A phenylalanine sits amid a hydrophobic stretch of helix near the N-terminus of a dual specificity protein phosphatase from Chloroflexota. Together with nearby loops and several basic side chains, it formed the target site for a 76-residue minibinder. All structures and binding outcomes described here were computed rather than measured.

Target sequence: MNPFHWLFDKFYPLIRFVYERLGGHRWFDKVGPQLWLGGAPTYERDYQFLLDNGITAVLDMRAEREGDRAFYDRHGINYRRLEVLDATVPADPYLSEGADWIDEQIEDGRTVLVHCAKGRGRSATLVAAYMMRHEALPYDECRDLMKEARPLVKLEDRHRRRLEAWHGRTQSGEVKQ

Starting binder sequence: DPEKEFFGALYKKYYKYLKEEVKNNPLYKEEDLPPEAPEDDSYDAFFDDFFGIDPSDFSPEQMKFLAFLAALLAAA

Backbone model:
């Protein structure tokens, strides 16, 4: 149990206000033709946004909280959860599973939202993994594309190191890890 | 500066909690966490790491106001 979970919930309306009103940022940003990156859907307007934009697959990167499975089931939205610890770089098995799942959904004609709590680190790392593996983009291009669309993205040297090592290992051997 | 001291102390507690979480999970290493911020940066690090608020996006006056509101909410 994260003892800061309760504190985060107290601040959540302030966080949303700062991002959306003061900073002028959107909670969800389109980073590819069938690919969205963002923070967690929380308010009714967030879920309506998913419907309005044809999002039919959701990858949730949070270990700390589950998404609204009933909503996703009701609307035919594929939901996958990868339980990545907050503040960490996703471990290699999550990078492989998540990147391949995103690709499968896109190949099936679905538009995918990849999210964590705030859409800055965990989910951005997974989008980068997908782009590196399935679109053959180098890390720097992935980061720049995401940062252009979503200035809130914060990928640091620790994310780069994990992603590039993971990509090098899976490129020299069998694709599936 | 009371806000700096308050959020600096919260940062230290938060970072200690993160280290314990990583220590107890074999999939992760301490290097998967952000580096621990020096003491004189702990205020900025807390807002960035915990709240996801980049202090450089805001004026010093805006950050002072946000820190004041966050302290009020934490006290409630």

In the starting model, target Phe11 was surrounded by Phe50 and Phe51 from the binder's second helix and Ala70, Leu73 and Ala74 from its third. The binder's first helix lay against target Phe4, and the following loop reached target Val89, Arg158 and Arg162. Each mutant of the binder was compared with the reference, meaning the best design up to that point.

## Mutant 1: position 8

The mutation p.Gly8Lys replaced a first-helix glycine that had no consistent contact with the target. Predicted affinity decreased, and the starting design remained the reference. The lysine found no lasting partner either. Contacts shifted elsewhere, including the loss of binder Leu27 from target Tyr94, but they offered no clear explanation.

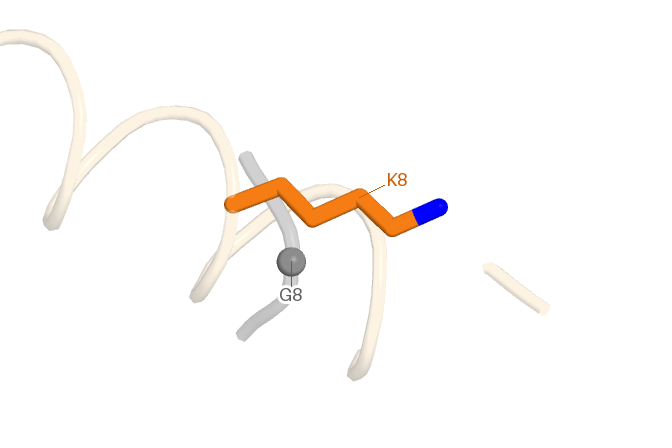
The site of p.Gly8Lys, with the old side chain gray and the new one orange; target residues, blue in other close-ups, are too distant to appear. In every panel, a dashed line is a polar contact in that particular model; only those that persist from model to model count as bonds in the text.

## Mutant 2: positions 28, 70 and 73

In p.Tyr28Asp/p.Ala70Val/p.Leu73Ile, the original tyrosine had rested against target Leu85, Thr88 and Ala91. The alanine and leucine had both touched target Phe11. This mutant scored far below the reference and could not be placed reliably on the target. Exchanging a packed ring for a short, charged side chain was one plausible cause.

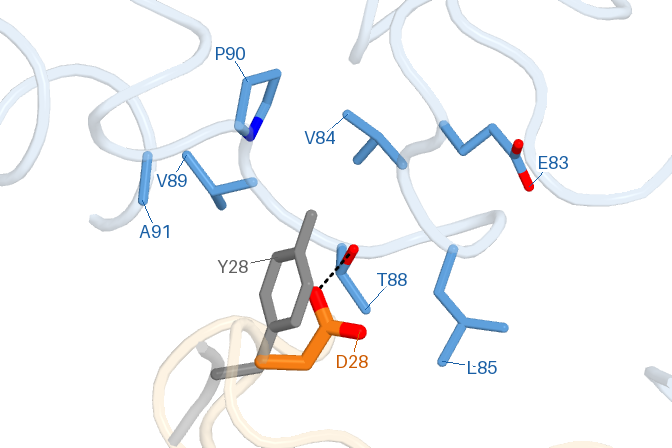
The site of p.Tyr28Asp, with target Leu85, Thr88 and Ala91.

## Mutant 3: positions 21, 32 and 73

The combination p.Glu21Asp/p.Asp32Asn/p.Leu73Ala altered a glutamate grazing target Leu85, an aspartate salt-bridged to target Arg162, and a leucine covering target Phe11 and Leu14. Predicted affinity decreased sharply, and no dependable model of the complex emerged. Asparagine lacks the charge for a salt bridge and alanine lacks leucine's reach, so either loss could have contributed.

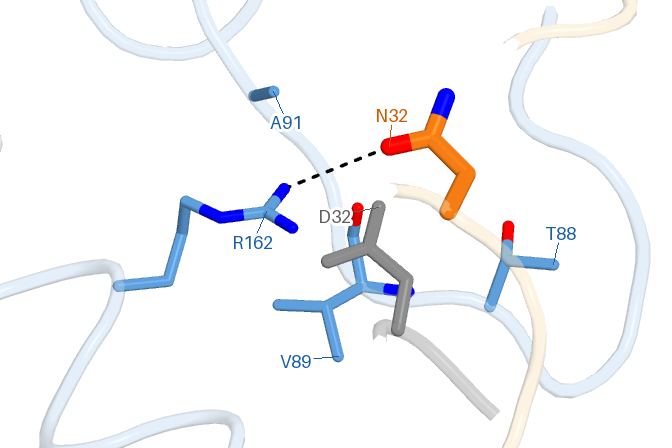
The p.Asp32Asn mutation beside target Thr88, Val89 and Arg162.

## Mutant 4: positions 21, 34 and 74

Before p.Glu21Trp/p.Pro34Asp/p.Ala74Met, the glutamate had brushed target Leu85, the proline had leaned on target Arg158, and the alanine had met target Phe11. The set was expected to hurt binding severely. Its bound arrangement was uncertain, leaving crowding by the larger residues and loss of proline's stiffness as conjectures.

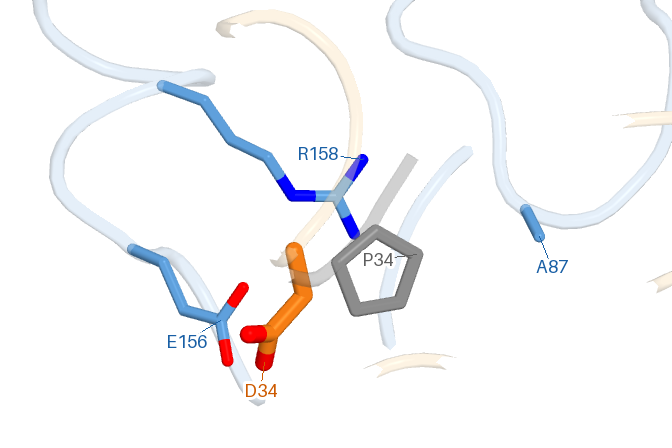
The p.Pro34Asp mutation near target Ala87, Glu156 and Arg158.

## Mutant 5: position 51

The single mutation p.Phe51Leu changed a second-helix residue packed against target Phe11 and Ile15. Predicted affinity increased, and this mutant became the reference. Leucine kept both partners, while binder Phe46 gained contact with target Phe11 and binder Leu10 with target Leu7. The smaller, still hydrophobic side chain may have let neighbouring residues settle closer to the target helix.

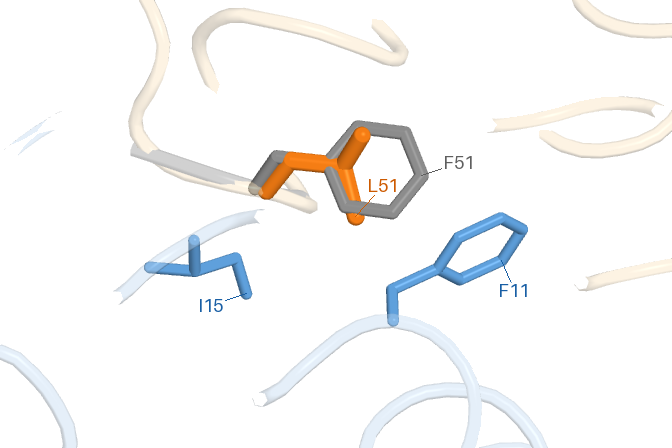
The p.Phe51Leu mutation against target Phe11 and Ile15.

## Mutant 6: positions 28, 51 and 73

Next, p.Tyr28Phe/p.Leu51Arg/p.Leu73Val replaced a tyrosine then touching target Thr88, Ala91 and Tyr94, along with two leucines adjoining target Phe11. The mutant scored far below the new reference. No trustworthy pose was obtained, but burying arginine's charge between target Phe11 and Ile15 would probably have been costly.

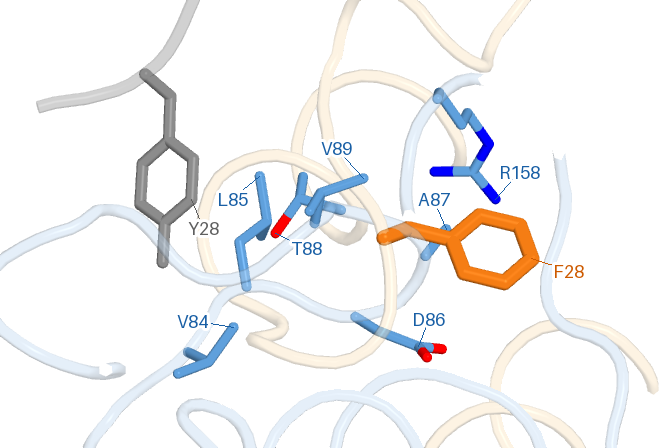
The p.Tyr28Phe mutation, overlaid on the earlier design's pose, with target Leu85, Thr88 and Val89.

## Mutant 7: positions 33, 51 and 58

In p.Leu33Phe/p.Leu51Val/p.Phe58Asp, binder Leu33 had only skimmed the target, whereas Leu51 had packed against target Phe11 and Ile15, and the phenylalanine against target Val18 and Leu22. These mutations were expected to reduce affinity greatly. The complex could not be modelled with confidence; stripping hydrophobic cover from two parts of the target helix was a possible reason.

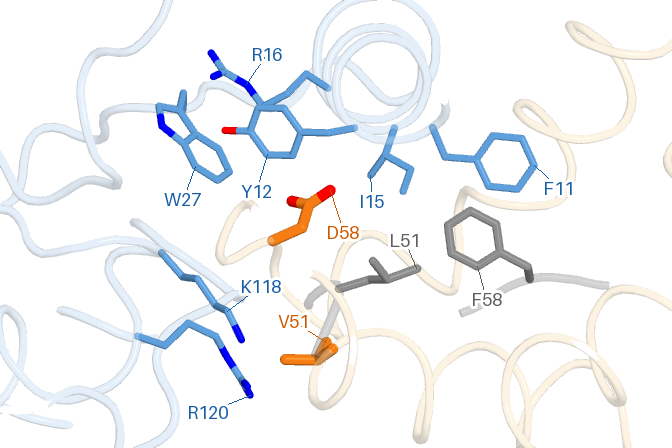
The p.Leu51Val/p.Phe58Asp mutations, with target residues including Phe11, Ile15 and Arg120.

## Mutant 8: positions 28, 32 and 48

The set p.Tyr28Trp/p.Asp32Tyr/p.Asp48Tyr enlarged the ring beside target Thr88 and removed two aspartates, the first paired with target Arg162 and the second with target Arg120 and Lys154. A large decrease in predicted affinity followed, and the binder's placement was unresolved. Tyrosines cannot replace those salt bridges, and the added bulk may also have interfered.

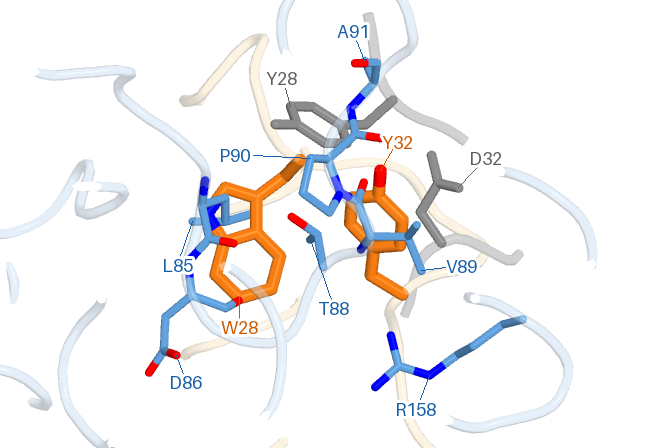
The p.Tyr28Trp/p.Asp32Tyr mutations, overlaid on the earlier design's pose, near target Leu85, Val89 and Arg158.

## Mutant 9: positions 27, 58 and 66

With p.Leu27Ile/p.Phe58Tyr/p.Leu66Ile, three packing residues changed. The first had touched target Pro93 and Tyr94, the second target Val18 and Leu22, and the third target Val18. The mutant scored above the reference and replaced it, carrying p.Phe51Leu forward.

Binder Ile27 now met target Ala91 and Tyr94, binder Tyr58 kept the old ring's partners, and binder Ile66 additionally reached target Leu22. Binder Phe7 and Phe65 also picked up target Phe11 and Phe17, respectively. Fuller coverage of the target helix probably contributed, although no single mutation could be credited.

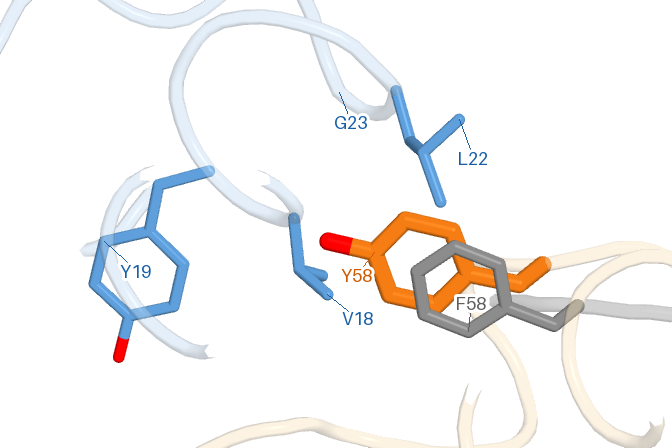
The p.Phe58Tyr mutation among target Val18, Tyr19, Leu22 and Gly23.

## Mutant 10: positions 27, 50 and 51

The mutations p.Ile27Thr/p.Phe50Trp/p.Leu51Phe affected the isoleucine on target Ala91 and Tyr94, the phenylalanine on target Phe4, Leu7 and Phe8, and the leucine on target Phe11 and Ile15. Together they were expected to hurt binding. Both larger rings gained hydrophobic partners, but threonine made only faint contact, and the backbone at binder position 50 lost its hydrogen bond to target Lys118. Extra bulk apparently did not compensate.

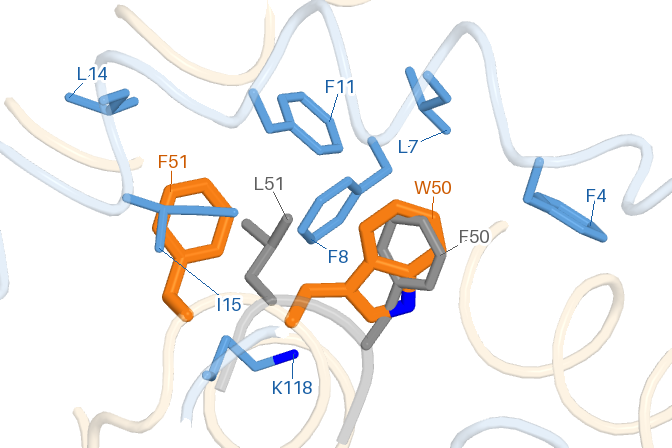
The p.Phe50Trp/p.Leu51Phe mutations with target Phe4, Phe8, Phe11, Ile15 and Lys118.

## Mutant 11: positions 7, 14 and 50

In p.Phe7Trp/p.Tyr14Glu/p.Phe50Arg, binder Phe7 had touched target Phe11, while the other two rings had shared target Phe4, the tyrosine also hydrogen-bonding to target Asp86. Predicted affinity decreased steeply. Tryptophan retained target Phe11, glutamate hydrogen-bonded to target Asn2, and arginine formed a salt bridge with target Asp86 but left target Phe4 and Leu7. The new polar bonds probably could not repay the cost of placing charges against a hydrophobic patch.

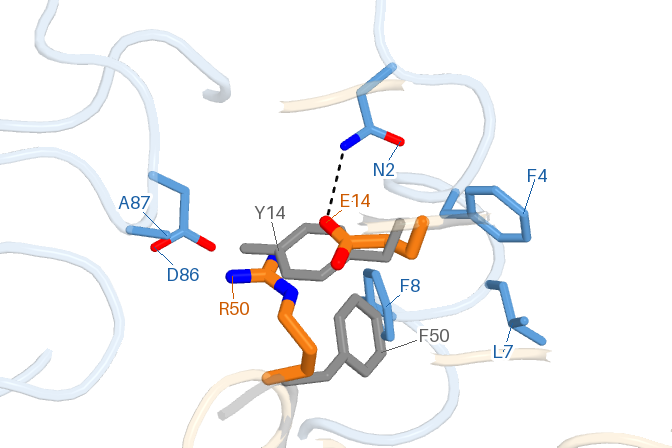
The p.Tyr14Glu/p.Phe50Arg mutations near target Asn2, Phe4, Phe8 and Asp86.

## Mutant 12: positions 49, 50 and 51

Three consecutive residues changed in p.Asp49Asn/p.Phe50Ala/p.Leu51Ile. The aspartate had lightly touched target Lys118 and Lys154, and its neighbours had packed along the target helix from Phe4 to Ile15. This mutant scored below the reference. Isoleucine preserved leucine's partners and added target Phe8, but alanine scarcely reached the target, making the missing ring the likeliest cause.

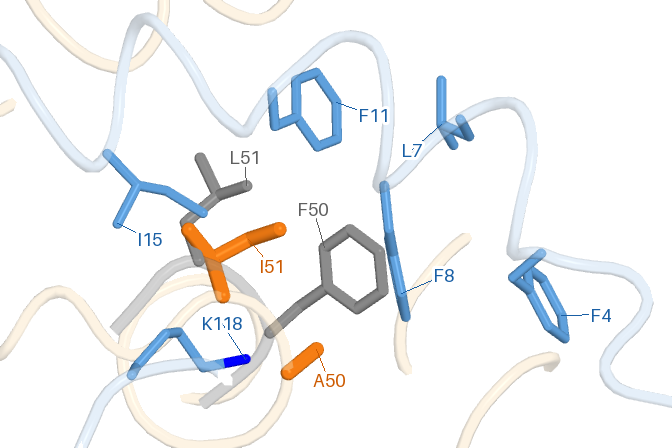
The p.Phe50Ala/p.Leu51Ile mutations facing target Phe4, Phe8, Phe11 and Ile15.

## Mutant 13: positions 33, 50 and 66

The combination p.Leu33Lys/p.Phe50Met/p.Ile66Val replaced a leucine grazing target Thr88 and Arg158, the ring on target Phe4, Leu7 and Phe8, and the isoleucine on target Val18 and Leu22. It was expected to reduce affinity. Lysine hardly engaged the target, methionine missed target Phe8, and valine fell short of target Leu22, suggesting that thinner packing played a part.

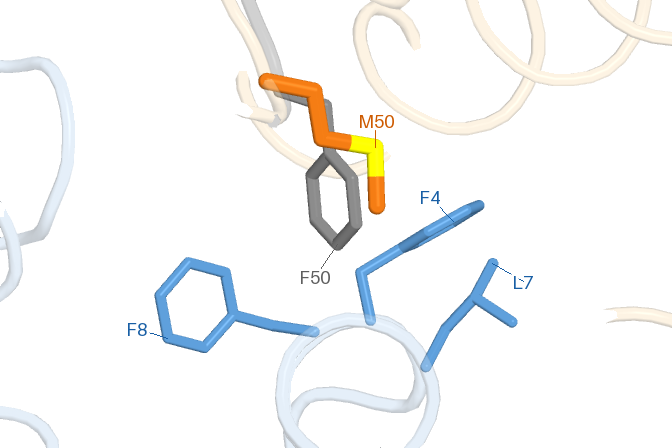
The p.Phe50Met mutation beside target Phe4, Leu7 and Phe8.

## Mutant 14: positions 34, 49 and 58

Before p.Pro34Ile/p.Asp49Glu/p.Tyr58Phe, the proline had rested on target Ala87 and Arg158, the aspartate had brushed target Lys154, and the tyrosine had covered target Val18 and Leu22. Predicted affinity decreased. Isoleucine added a backbone hydrogen bond with target Ala87, and glutamate paired with target Lys154 but approached the like-charged target Glu156. Phenylalanine lost target Leu22. Repulsion and reduced packing may have outweighed the new bonds.

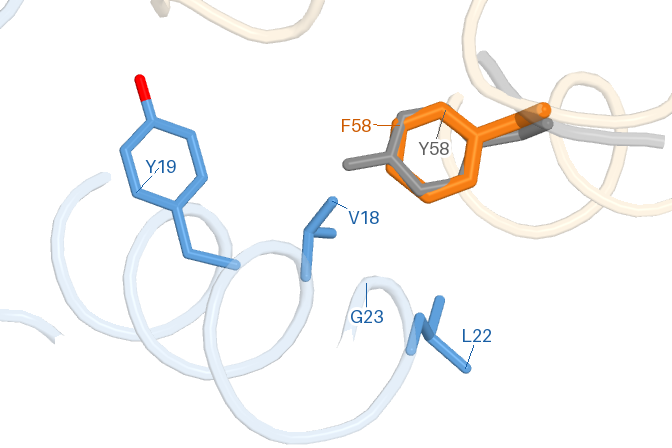
The p.Tyr58Phe mutation with target Val18, Tyr19 and Leu22.

## Mutant 15: positions 34, 52 and 73

The set p.Pro34Trp/p.Gly52Trp/p.Leu73Gln changed the proline on target Ala87 and Arg158, a glycine whose backbone hydrogen-bonded to target Tyr19 and Arg120, and the leucine on target Phe11 and Leu14. It scored far below the reference. Binder Trp34 kept proline's partners, binder Trp52 gained packing but lost the bond to target Arg120, and glutamine gave up target Leu14. A bulky ring in place of glycine may have distorted the loop.

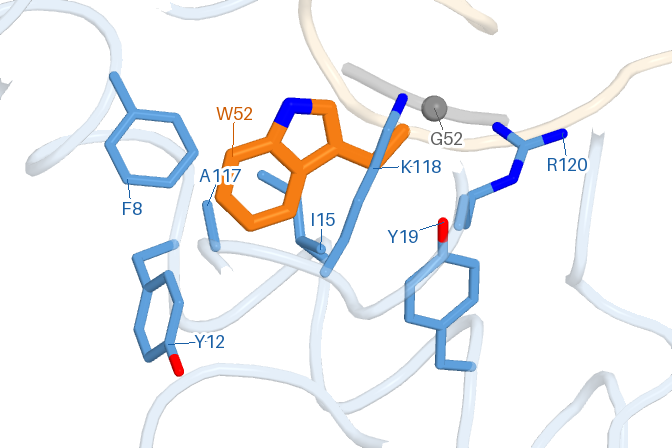
The p.Gly52Trp mutation among target Phe8, Ile15, Tyr19, Lys118 and Arg120.

## Mutant 16: position 73

On its own, p.Leu73Ile altered the residue that covered target Phe11 and Leu14 and hydrogen-bonded through its backbone to target Lys10. Predicted affinity was essentially unchanged, and the reference was kept. Isoleucine preserved all these contacts, as might be expected of an equally sized hydrophobic residue. This suggested that the other mutations caused the drop in mutant 2, although the background differed.

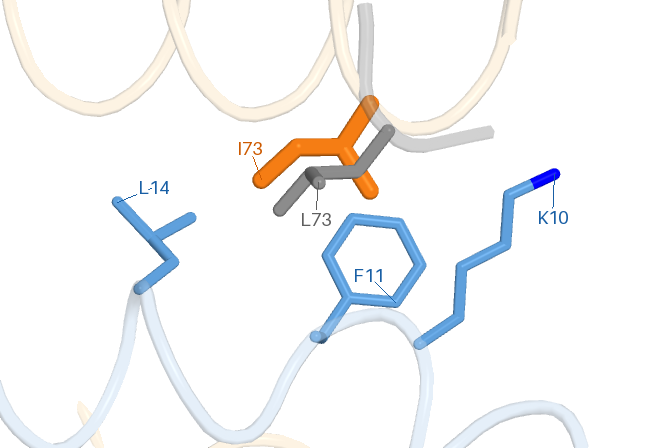
The p.Leu73Ile mutation against target Lys10, Phe11 and Leu14.

## Mutant 17: position 33

The mutation p.Leu33Asp replaced a loop leucine in only glancing contact with target Thr88 and Arg158. It was expected to reduce affinity greatly and was not retained. Aspartate merely brushed target Arg158, while the binder's first helix lost contacts with target Phe11, Leu85 and Asp86. Local contacts did not explain so large an effect. Leucine may have supported the loop's shape, which another negative charge after binder Glu30, Glu31 and Asp32 could have disturbed.

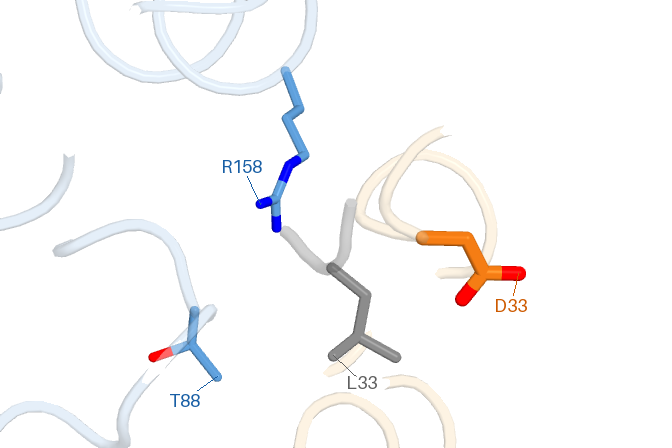
The p.Leu33Asp mutation near target Thr88 and Arg158.

## The resulting design

The best design was mutant 9, which carried p.Leu27Ile/p.Phe51Leu/p.Phe58Tyr/p.Leu66Ile and scored far above the start.

Final binder sequence: DPEKEFFGALYKKYYKYLKEEVKNNPIYKEEDLPPEAPEDDSYDAFFDDFLGIDPSDYSPEQMKFIAFLAALLAAA

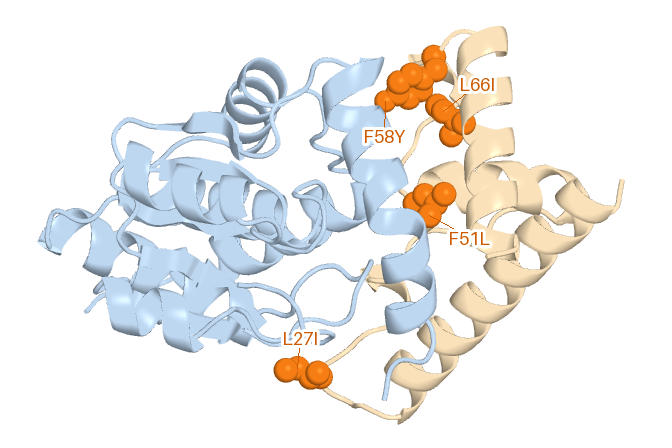
The whole final complex, with the target pale blue, the binder pale orange and side chains that differ from the start as orange spheres.

The predictions favored continuous hydrophobic cover of the target helix from Phe4 to Leu22. On the binder, this meant phenylalanine at position 50, leucine rather than phenylalanine at 51, and leucine or isoleucine at 73. Binder Tyr14 covered one end of that helix, and binder Tyr58 and Ile66 the other. Beside it, the preferred design packed binder Ile27, Tyr28 and Pro34 against the target stretch from Leu85 to Tyr94. It also paired binder Asp32 and Asp48 with target Arg162 and Lys154, and kept binder Gly52 for backbone hydrogen bonds.

The predictions disfavored charges at the binder's packing positions 14, 28, 50, 51 and 58, smaller side chains at 50 and 66, bulk at 52, and removal of the salt-bridging aspartates, though these lessons came from combined mutations. Single mutations argued against lysine at binder position 8 and especially aspartate at 33, so even residues with little direct contact mattered to predicted affinity.